Q: This site mixes greasy side chains with acidic and basic ones, so a binder must cover the former without stranding the latter. The target is a DUF695 domain-containing protein from Hyphomicrobiales, and the binder is a nanobody.

Target: MRRKGELSRAAIDHGWPFQVALPTEDERGERLRFDRDAERFCRGLHLSLAPRQHHVCRDDKWWTIYCFAEAEHAERFRKAFDGVPFDPRERGKGRSWMKWEASPKHRGP

Starting nanobody: EVQLVESGGGLVQAGESLRLSCAASGSLSSSATLGWYRQPPGKQREGVAAIYAAGYTSYAESVKGRFAISKANAKNTVYLQMNSLRPEDTAVYYCKVRNNQQFYWGQGTQVTVSS

Computed backbone of the complex, before any changes:
Amino acid sequence: MRRKGELSRAAIDHGWPFQVALPTEDERGERLRFDRDAERFCRGLHLSLAPRQHHVCRDDKWWTIYCFAEAEHAERFRKAFDGVPFDPRERGKGRSWMKWEASPKHRGP
Amino acid sequence: EVQLVESGGGLVQAGESLRLSCAASGSLSSSATLGWYRQPPGKQREGVAAIYAAGYTSYAESVKGRFAISKANAKNTVYLQMNSLRPEDTAVYYCKVRNNQQFYWGQGTQVTVSS
């Protein structure tokens, strides 16, 4: 996946709006193995995983965001890997695009 | 807070078997992930096996068919059955748990396989 021709974050949020956050593994080898395990799990159950994951940061902790086209697929993944629901509206804007911020819903319309 | 204690390591001959145990103190979520990692002498730590919620398992290519990860019915202990051991399996073996989005490591247990 190269930056040229990659789907934008907005395109991912539109096509795969049901998202799950997992804490990112600290070591590269552990991250690669987990990514393989997650992809294999999704393929075996025909889950609608997006072609790319996203990363966000909160309180100096990195999270990997797995995005799904169907809510029940996201919930199956969340349960299998002990994940947390992620609302794309909680992502920072502009220069803060990698931040995991408070949901606009909790601040009202 | 989760504390992990590994046991079952030791010195064995090539071709023999060992079973490692990792007992977790404290409360584990039913969806906690448990895994085994190892650090060979002079090398970086590498993943060996993992067991996820619902019993889904994963293995490093170098141990497939020889090692088996499992959980006890008591739910706070994970095992690694290591068969057909080879000298290259010599390492300190660590238990790792992901519970409620937190990572916990054991102190490690030495496995030495002589030829």

How do they meet?

A: Numbering is sequential along each chain, not by antibody convention. The binder's CDR2 loop faces target helices bearing F34, D37, R40, F41 and F81, while CDR3 reaches target P23, E25, W63 and D82. Every structure and binding outcome here is computed, not measured. Each variant mutates the binder's best design so far and is compared with it.

Q: In the model, does Y52H/A53F tighten or loosen the complex?

A: It loosens it greatly, leaving no reliable pose. In the starting design, CDR2's Y52 rests against target F34, D37 and F81 and hydrogen-bonds to D37, while A53 touches target A80. Histidine may fall short, or phenylalanine may crowd the helix.

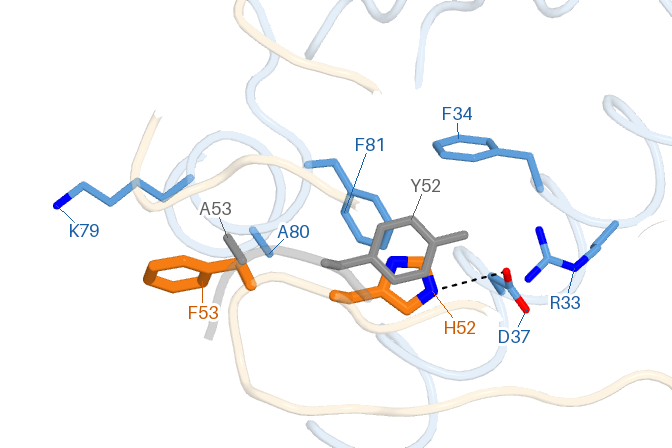
Y52H/A53F near target F34, D37, A80 and F81, with old side chains gray, new ones orange and target residues blue. Only one of the repeated predictions is pictured each time, with dashes for its possible hydrogen bonds; the text counts only contacts that most of the models share.

Q: What's the predicted effect of Y52M/Y56D on binding?

A: Strongly negative, with no dependable placement. Binder Y56, also in CDR2, lies against target R40 and F41 and hydrogen-bonds to R40. Aspartate could pair with arginine in principle, but this variant removes two aromatic rings that cover the helix.

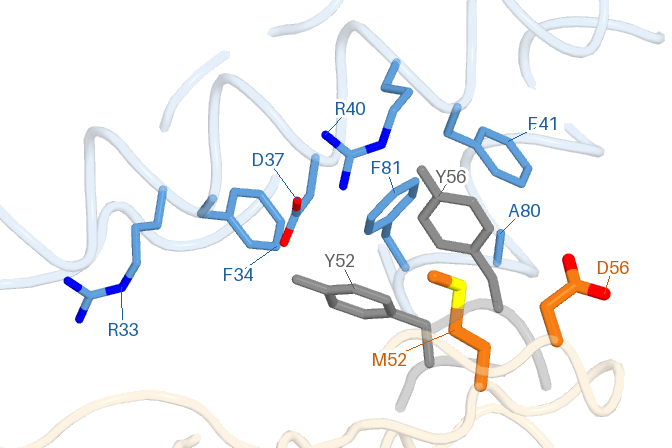
Y52M/Y56D beside target F34, D37, R40 and F41.

Q: Does S31D/A53L compromise recognition?

A: Yes, severely, in the prediction. CDR1's S31 hydrogen-bonds to target D82, so aspartate there would bring like charges together. Leucine also adds bulk near target A80. With the binder's position unresolved, either is a suspect.

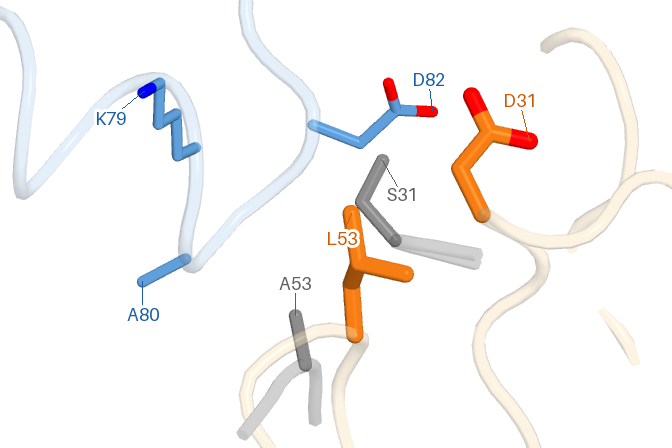
S31D/A53L near target K79, A80 and D82.

Q: What happens to binding with S31F/Y59R?

A: It is predicted to go down. Binder F31 touches target K79 and D82 but cannot keep serine's hydrogen bond. CDR2's position 59, previously without a steady contact, only grazes target R33. Elsewhere, the backbone of binder V48 bonds to R33, and binder Y56 stops packing against target R40. The lost interactions may outweigh the gains.

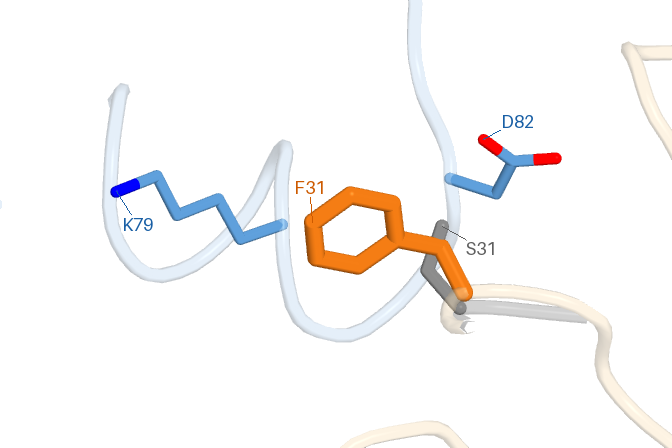
S31F beside target K79 and D82.

Q: What's the verdict on Y52G/F103W?

A: Very unfavourable for predicted binding, and no clear complex emerges. Glycine removes binder Y52's ring and hydroxyl together. Tryptophan enlarges CDR3's F103, which sits against target P23 and E25, so crowding could contribute too.

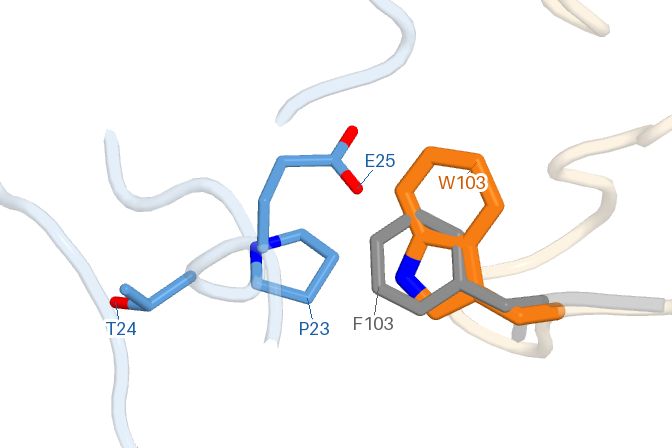
F103W laid onto the earlier pose, near target P23 and E25.

Q: Does S31D/Y52R tighten or loosen the modelled complex?

A: It loosens it sharply, and the docking becomes uncertain. Arginine might pair with target D37, but probably suits target F34 and F81 less than tyrosine does. Binder D31 again risks repelling target D82.

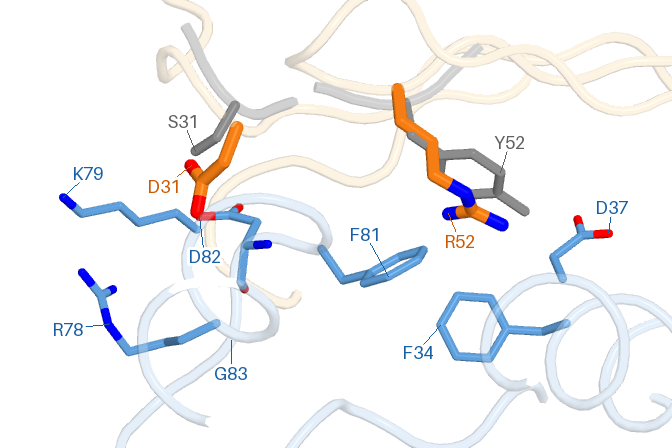
S31D/Y52R laid onto the earlier pose, near target F34, D37, F81 and D82.

Q: What's the predicted effect of S31A/S58Y?

A: Neutral. Binder A31 still touches target D82, without the hydrogen bond. In CDR2, Y58 trades serine's bond to target D37 for packing against D37, R40 and F41, while binder Y56 loses its packing with R40. Gains and losses may cancel, and the starting design stays.

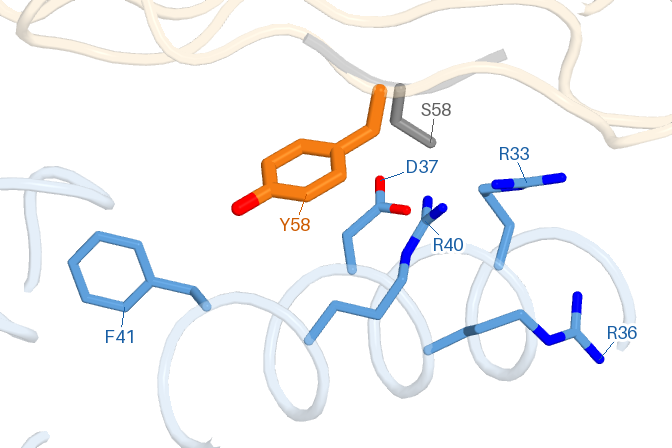
S58Y beside target D37, R40 and F41.

Q: Does Y56D/Y59F compromise recognition?

A: Yes, predicted binding falls steeply, without a trustworthy pose. Binder Y59 has no steady target contact, so suspicion falls mainly on Y56D, which takes a ring away from target R40 and F41 and puts an acid near target D37.

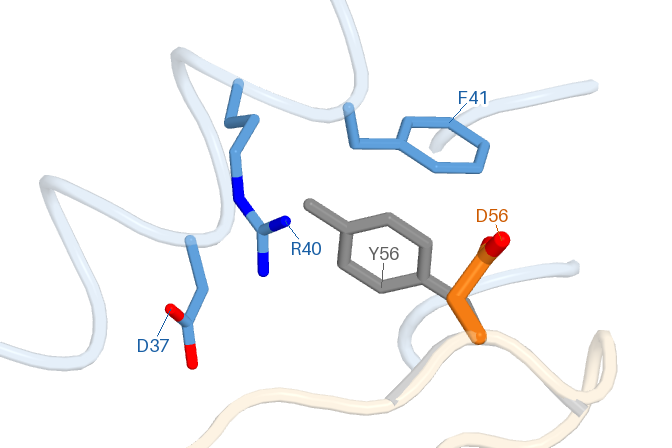
Y56D laid onto the earlier pose, near target D37, R40 and F41.

Q: What happens to binding with Y52M/T57D?

A: It is expected to drop a long way, and the model settles on no arrangement. CDR2's T57 only brushes target R40. The likelier cost is at binder position 52, where methionine keeps greasy bulk but cannot replace tyrosine's bond to target D37.

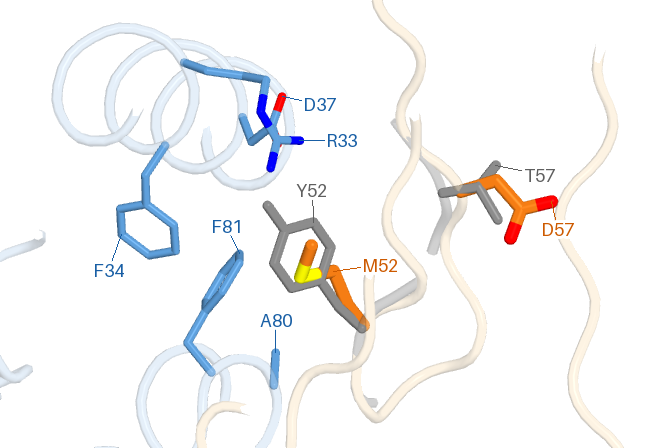
Y52M/T57D laid onto the earlier pose, near target F34, D37 and F81.

Q: What's the verdict on A50S/A54L?

A: Favourable: predicted binding improves. Both lie in CDR2. S50 lightly touches target R33, as alanine did, and now D37 too. Position 54 has no steady contact before or after, and binder Y56 loses its packing with target R40. These contacts don't explain the gain, but both mutations carry forward.

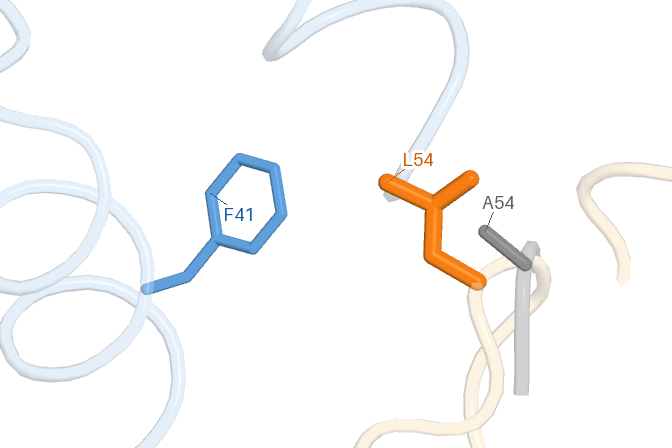
A54L shown with target F41.

Q: In the model, does Y52V/Q101F tighten or loosen the complex?

A: It loosens it greatly, with no convincing fit. CDR3's Q101 nestles against target P23, W63 and V84 and hydrogen-bonds to the backbone of target D82. Phenylalanine's ring cannot supply that bond, and valine lacks binder Y52's reach and hydroxyl.

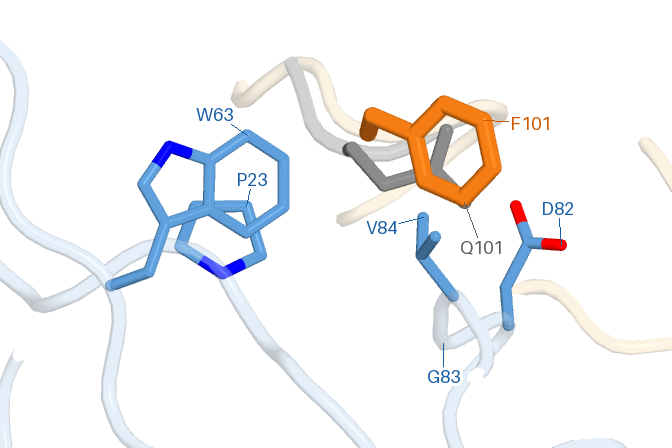
Q101F near target P23, W63, D82 and V84.

Q: What's the predicted effect of Y52H/Y56Q?

A: Strongly negative, and the pose is indeterminate. Both replacements can hydrogen-bond, but they offer less nonpolar surface to target F34 and F81, which binder Y52 covers, and target F41, which binder Y56 covers.

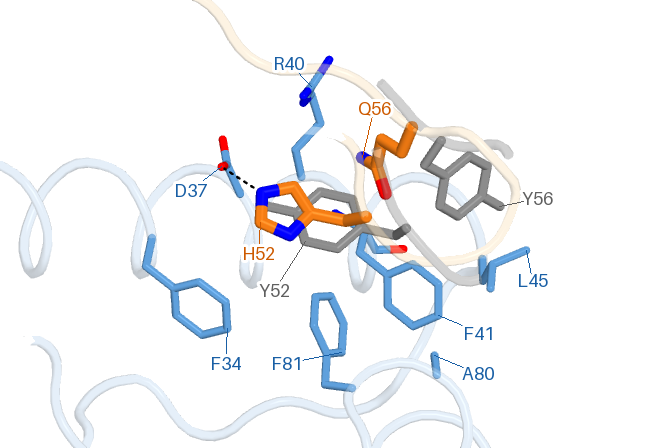
Y52H/Y56Q beside target F34, D37, F41 and F81.

Q: Does Y52H/K96V compromise recognition?

A: Yes, heavily, and the model cannot place the binder reliably. Besides changing Y52, this variant removes the charge with which CDR3's K96 forms salt bridges to target E25 and E30, plausibly leaving both acids poorly compensated.

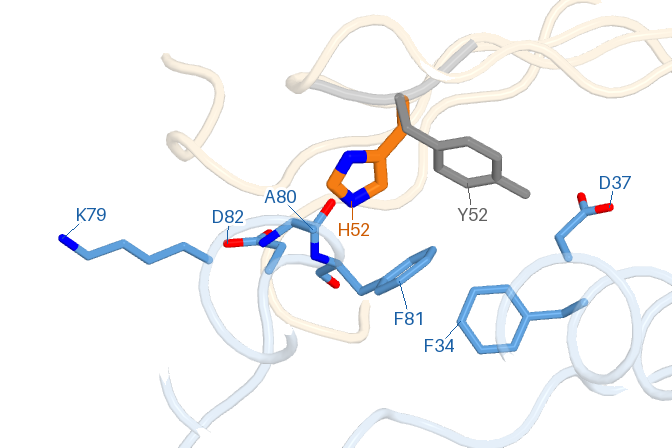
Y52H laid onto the earlier pose, near target F34, D37 and F81.

Q: What happens to binding with N100S/Q101R?

A: The prediction falls sharply, with no firm geometry. CDR3's N100 only skims target D82 here, whereas binder Q101 makes several contacts. Arginine may be too long, or too costly to bury, beside target P23, W63 and V84.

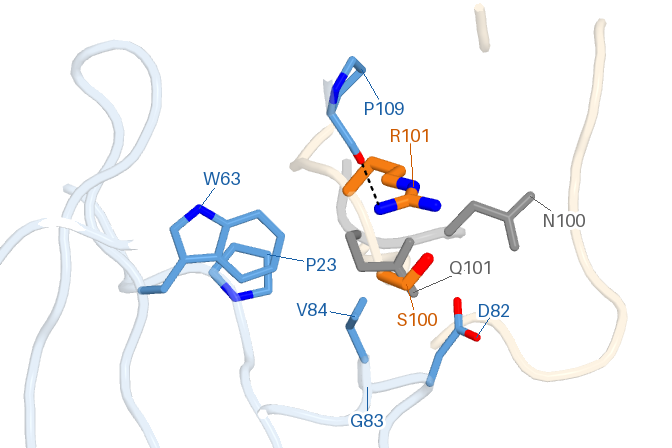
N100S/Q101R near target P23, W63, D82 and V84.

Q: What's the verdict on A53K/L54R?

A: Very unfavourable, with much weaker predicted binding and no credible pose. Binder A53 just touches target A80, and L54 has no steady partner. Two long positive side chains may crowd this spot or repel target R76 and K79.

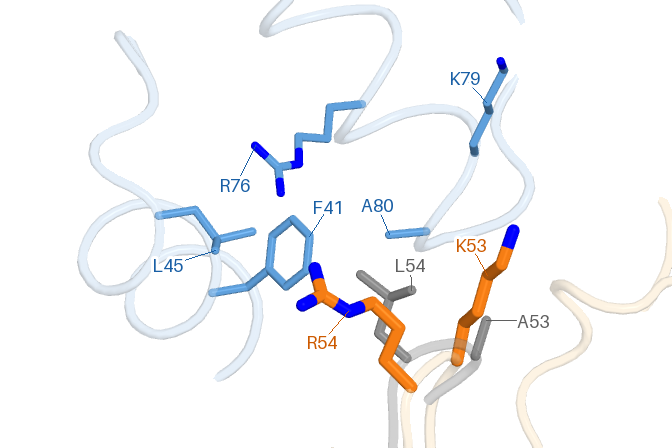
A53K/L54R near target R76, K79 and A80.

Q: Does A53G/Y56F tighten or loosen the modelled complex?

A: It tightens it greatly. Binder G53 forms a backbone-to-backbone hydrogen bond with target A80, suggesting that losing the methyl lets the loop approach. Binder F56 lies against target R40 as well as F41, so the hydroxyl looks dispensable. Binder Q101 gains a bond to target D82, while binder S58 loses one to target R33. Both mutations are kept, and they share the credit.

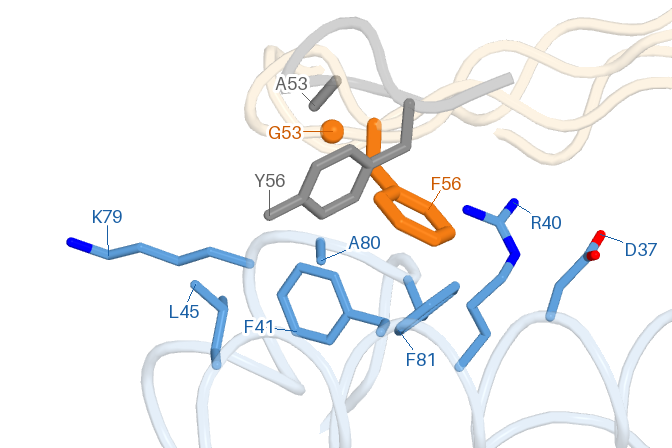
A53G/Y56F beside target R40, F41 and A80.

Q: What's the predicted effect of T33L/Y52L?

A: Strongly negative. In CDR1, L33 packs against target F34 and F81, where threonine only grazed A80 and F81. But binder L52 keeps only F81, losing F34 and the bond to target D37. Binder K96 also loses its salt bridge to target E30, and binder S31 and L54 leave target K79. New hydrogen bonds from binder S31, Y37 and Q101 apparently cannot compensate.

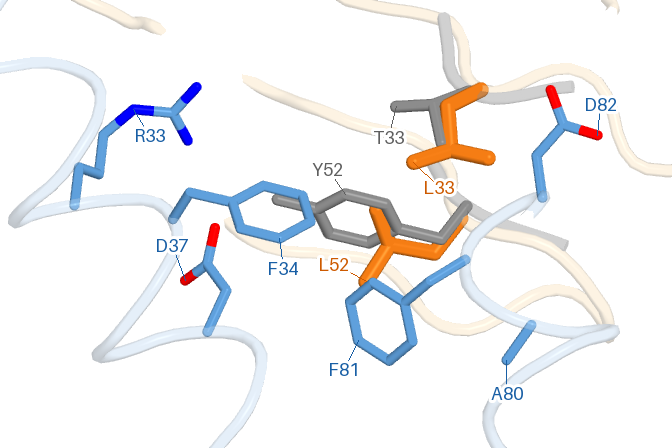
T33L/Y52L near target F34, D37 and F81.

Q: Does T33I/F103S compromise recognition?

A: No, predicted recognition improves, and both mutations stay. Binder I33 turns threonine's glancing contact into packing against target F81 and D82, plausibly because it is larger and greasier. Binder S103 gives up phenylalanine's contacts with target P23 and E25, so that ring seems expendable. Binder framework residue Y37 gains a hydrogen bond to target E30, while binder S31 stops packing against D82.

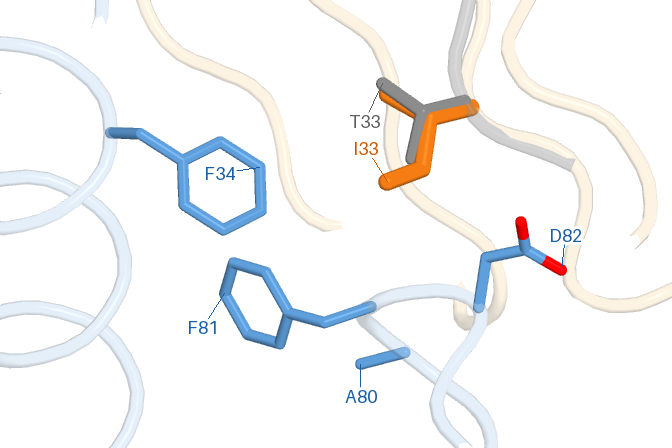
T33I beside target F34, A80, F81 and D82.

Q: What happens to binding with Y52F/G53A?

A: It is predicted to go down. Binder F52 retains target F81 but loses F34 and D37, including the hydrogen bond. Binder A53 merely brushes target K79 and A80, without glycine's backbone bond. Binder L54 loses target R76 and K79, although binder S31 regains packing with target D82. Removing a hydroxyl and adding a methyl may together unseat the loop.

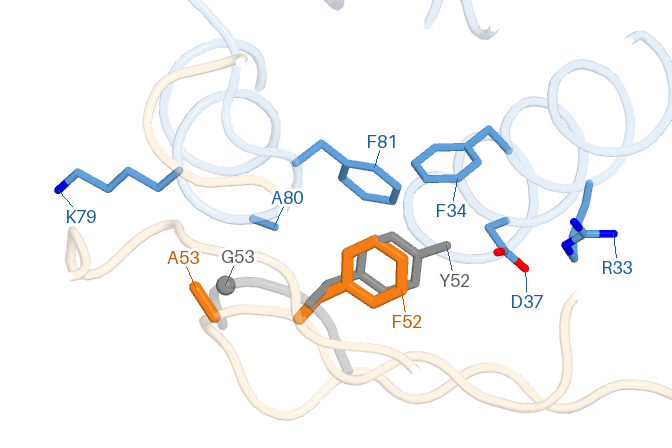
Y52F/G53A near target F34, D37, A80 and F81.

Q: Which design comes out best overall?

A: The one carrying T33I/A50S/A53G/A54L/Y56F/F103S. It is predicted to bind far better than the start, with a confidently modelled interface.

Final nanobody: EVQLVESGGGLVQAGESLRLSCAASGSLSSSAILGWYRQPPGKQREGVASIYGLGFTSYAESVKGRFAISKANAKNTVYLQMNSLRPEDTAVYYCKVRNNQQSYWGQGTQVTVSS

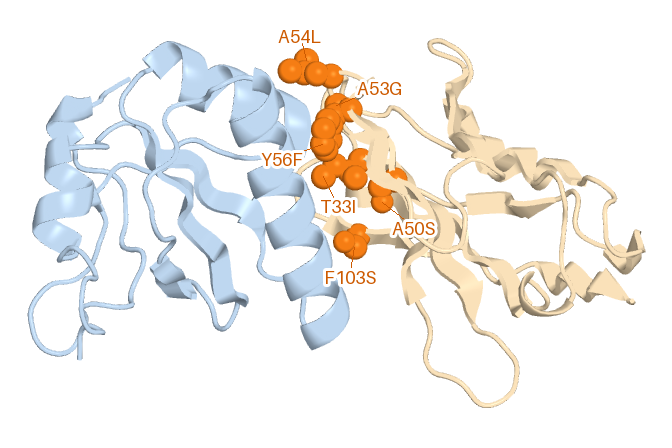
The whole final complex, with the target pale blue, the binder pale orange and side chains that differ from the start as orange spheres.

Q: What does this target want from a binder?

A: The predictions favor tyrosine at binder position 52, with its ring against target F34 and F81 and a hydrogen bond to target D37. Every variant replacing it fares worse, though mutations always come in pairs, so no single effect is isolated.

Around it, they favor glycine at 53 for a close approach to target A80, phenylalanine at 56 over target R40 and F41, and isoleucine at 33 against target F81. In the final model, binder L54 lies against target R76, K79 and A80, and binder S50 and Y37 hydrogen-bond to target R33.

In CDR3, the favored design keeps positive K96 and R98 beside target E25, with K96 also reaching E30. Binder Q101 provides a neutral amide that bonds to target D82 while fitting against P23, W63 and V84.

The predictions argue against bulk at binder position 53, aspartate at 31, small polar or acidic replacements for the ring at 56, and phenylalanine or arginine at 101.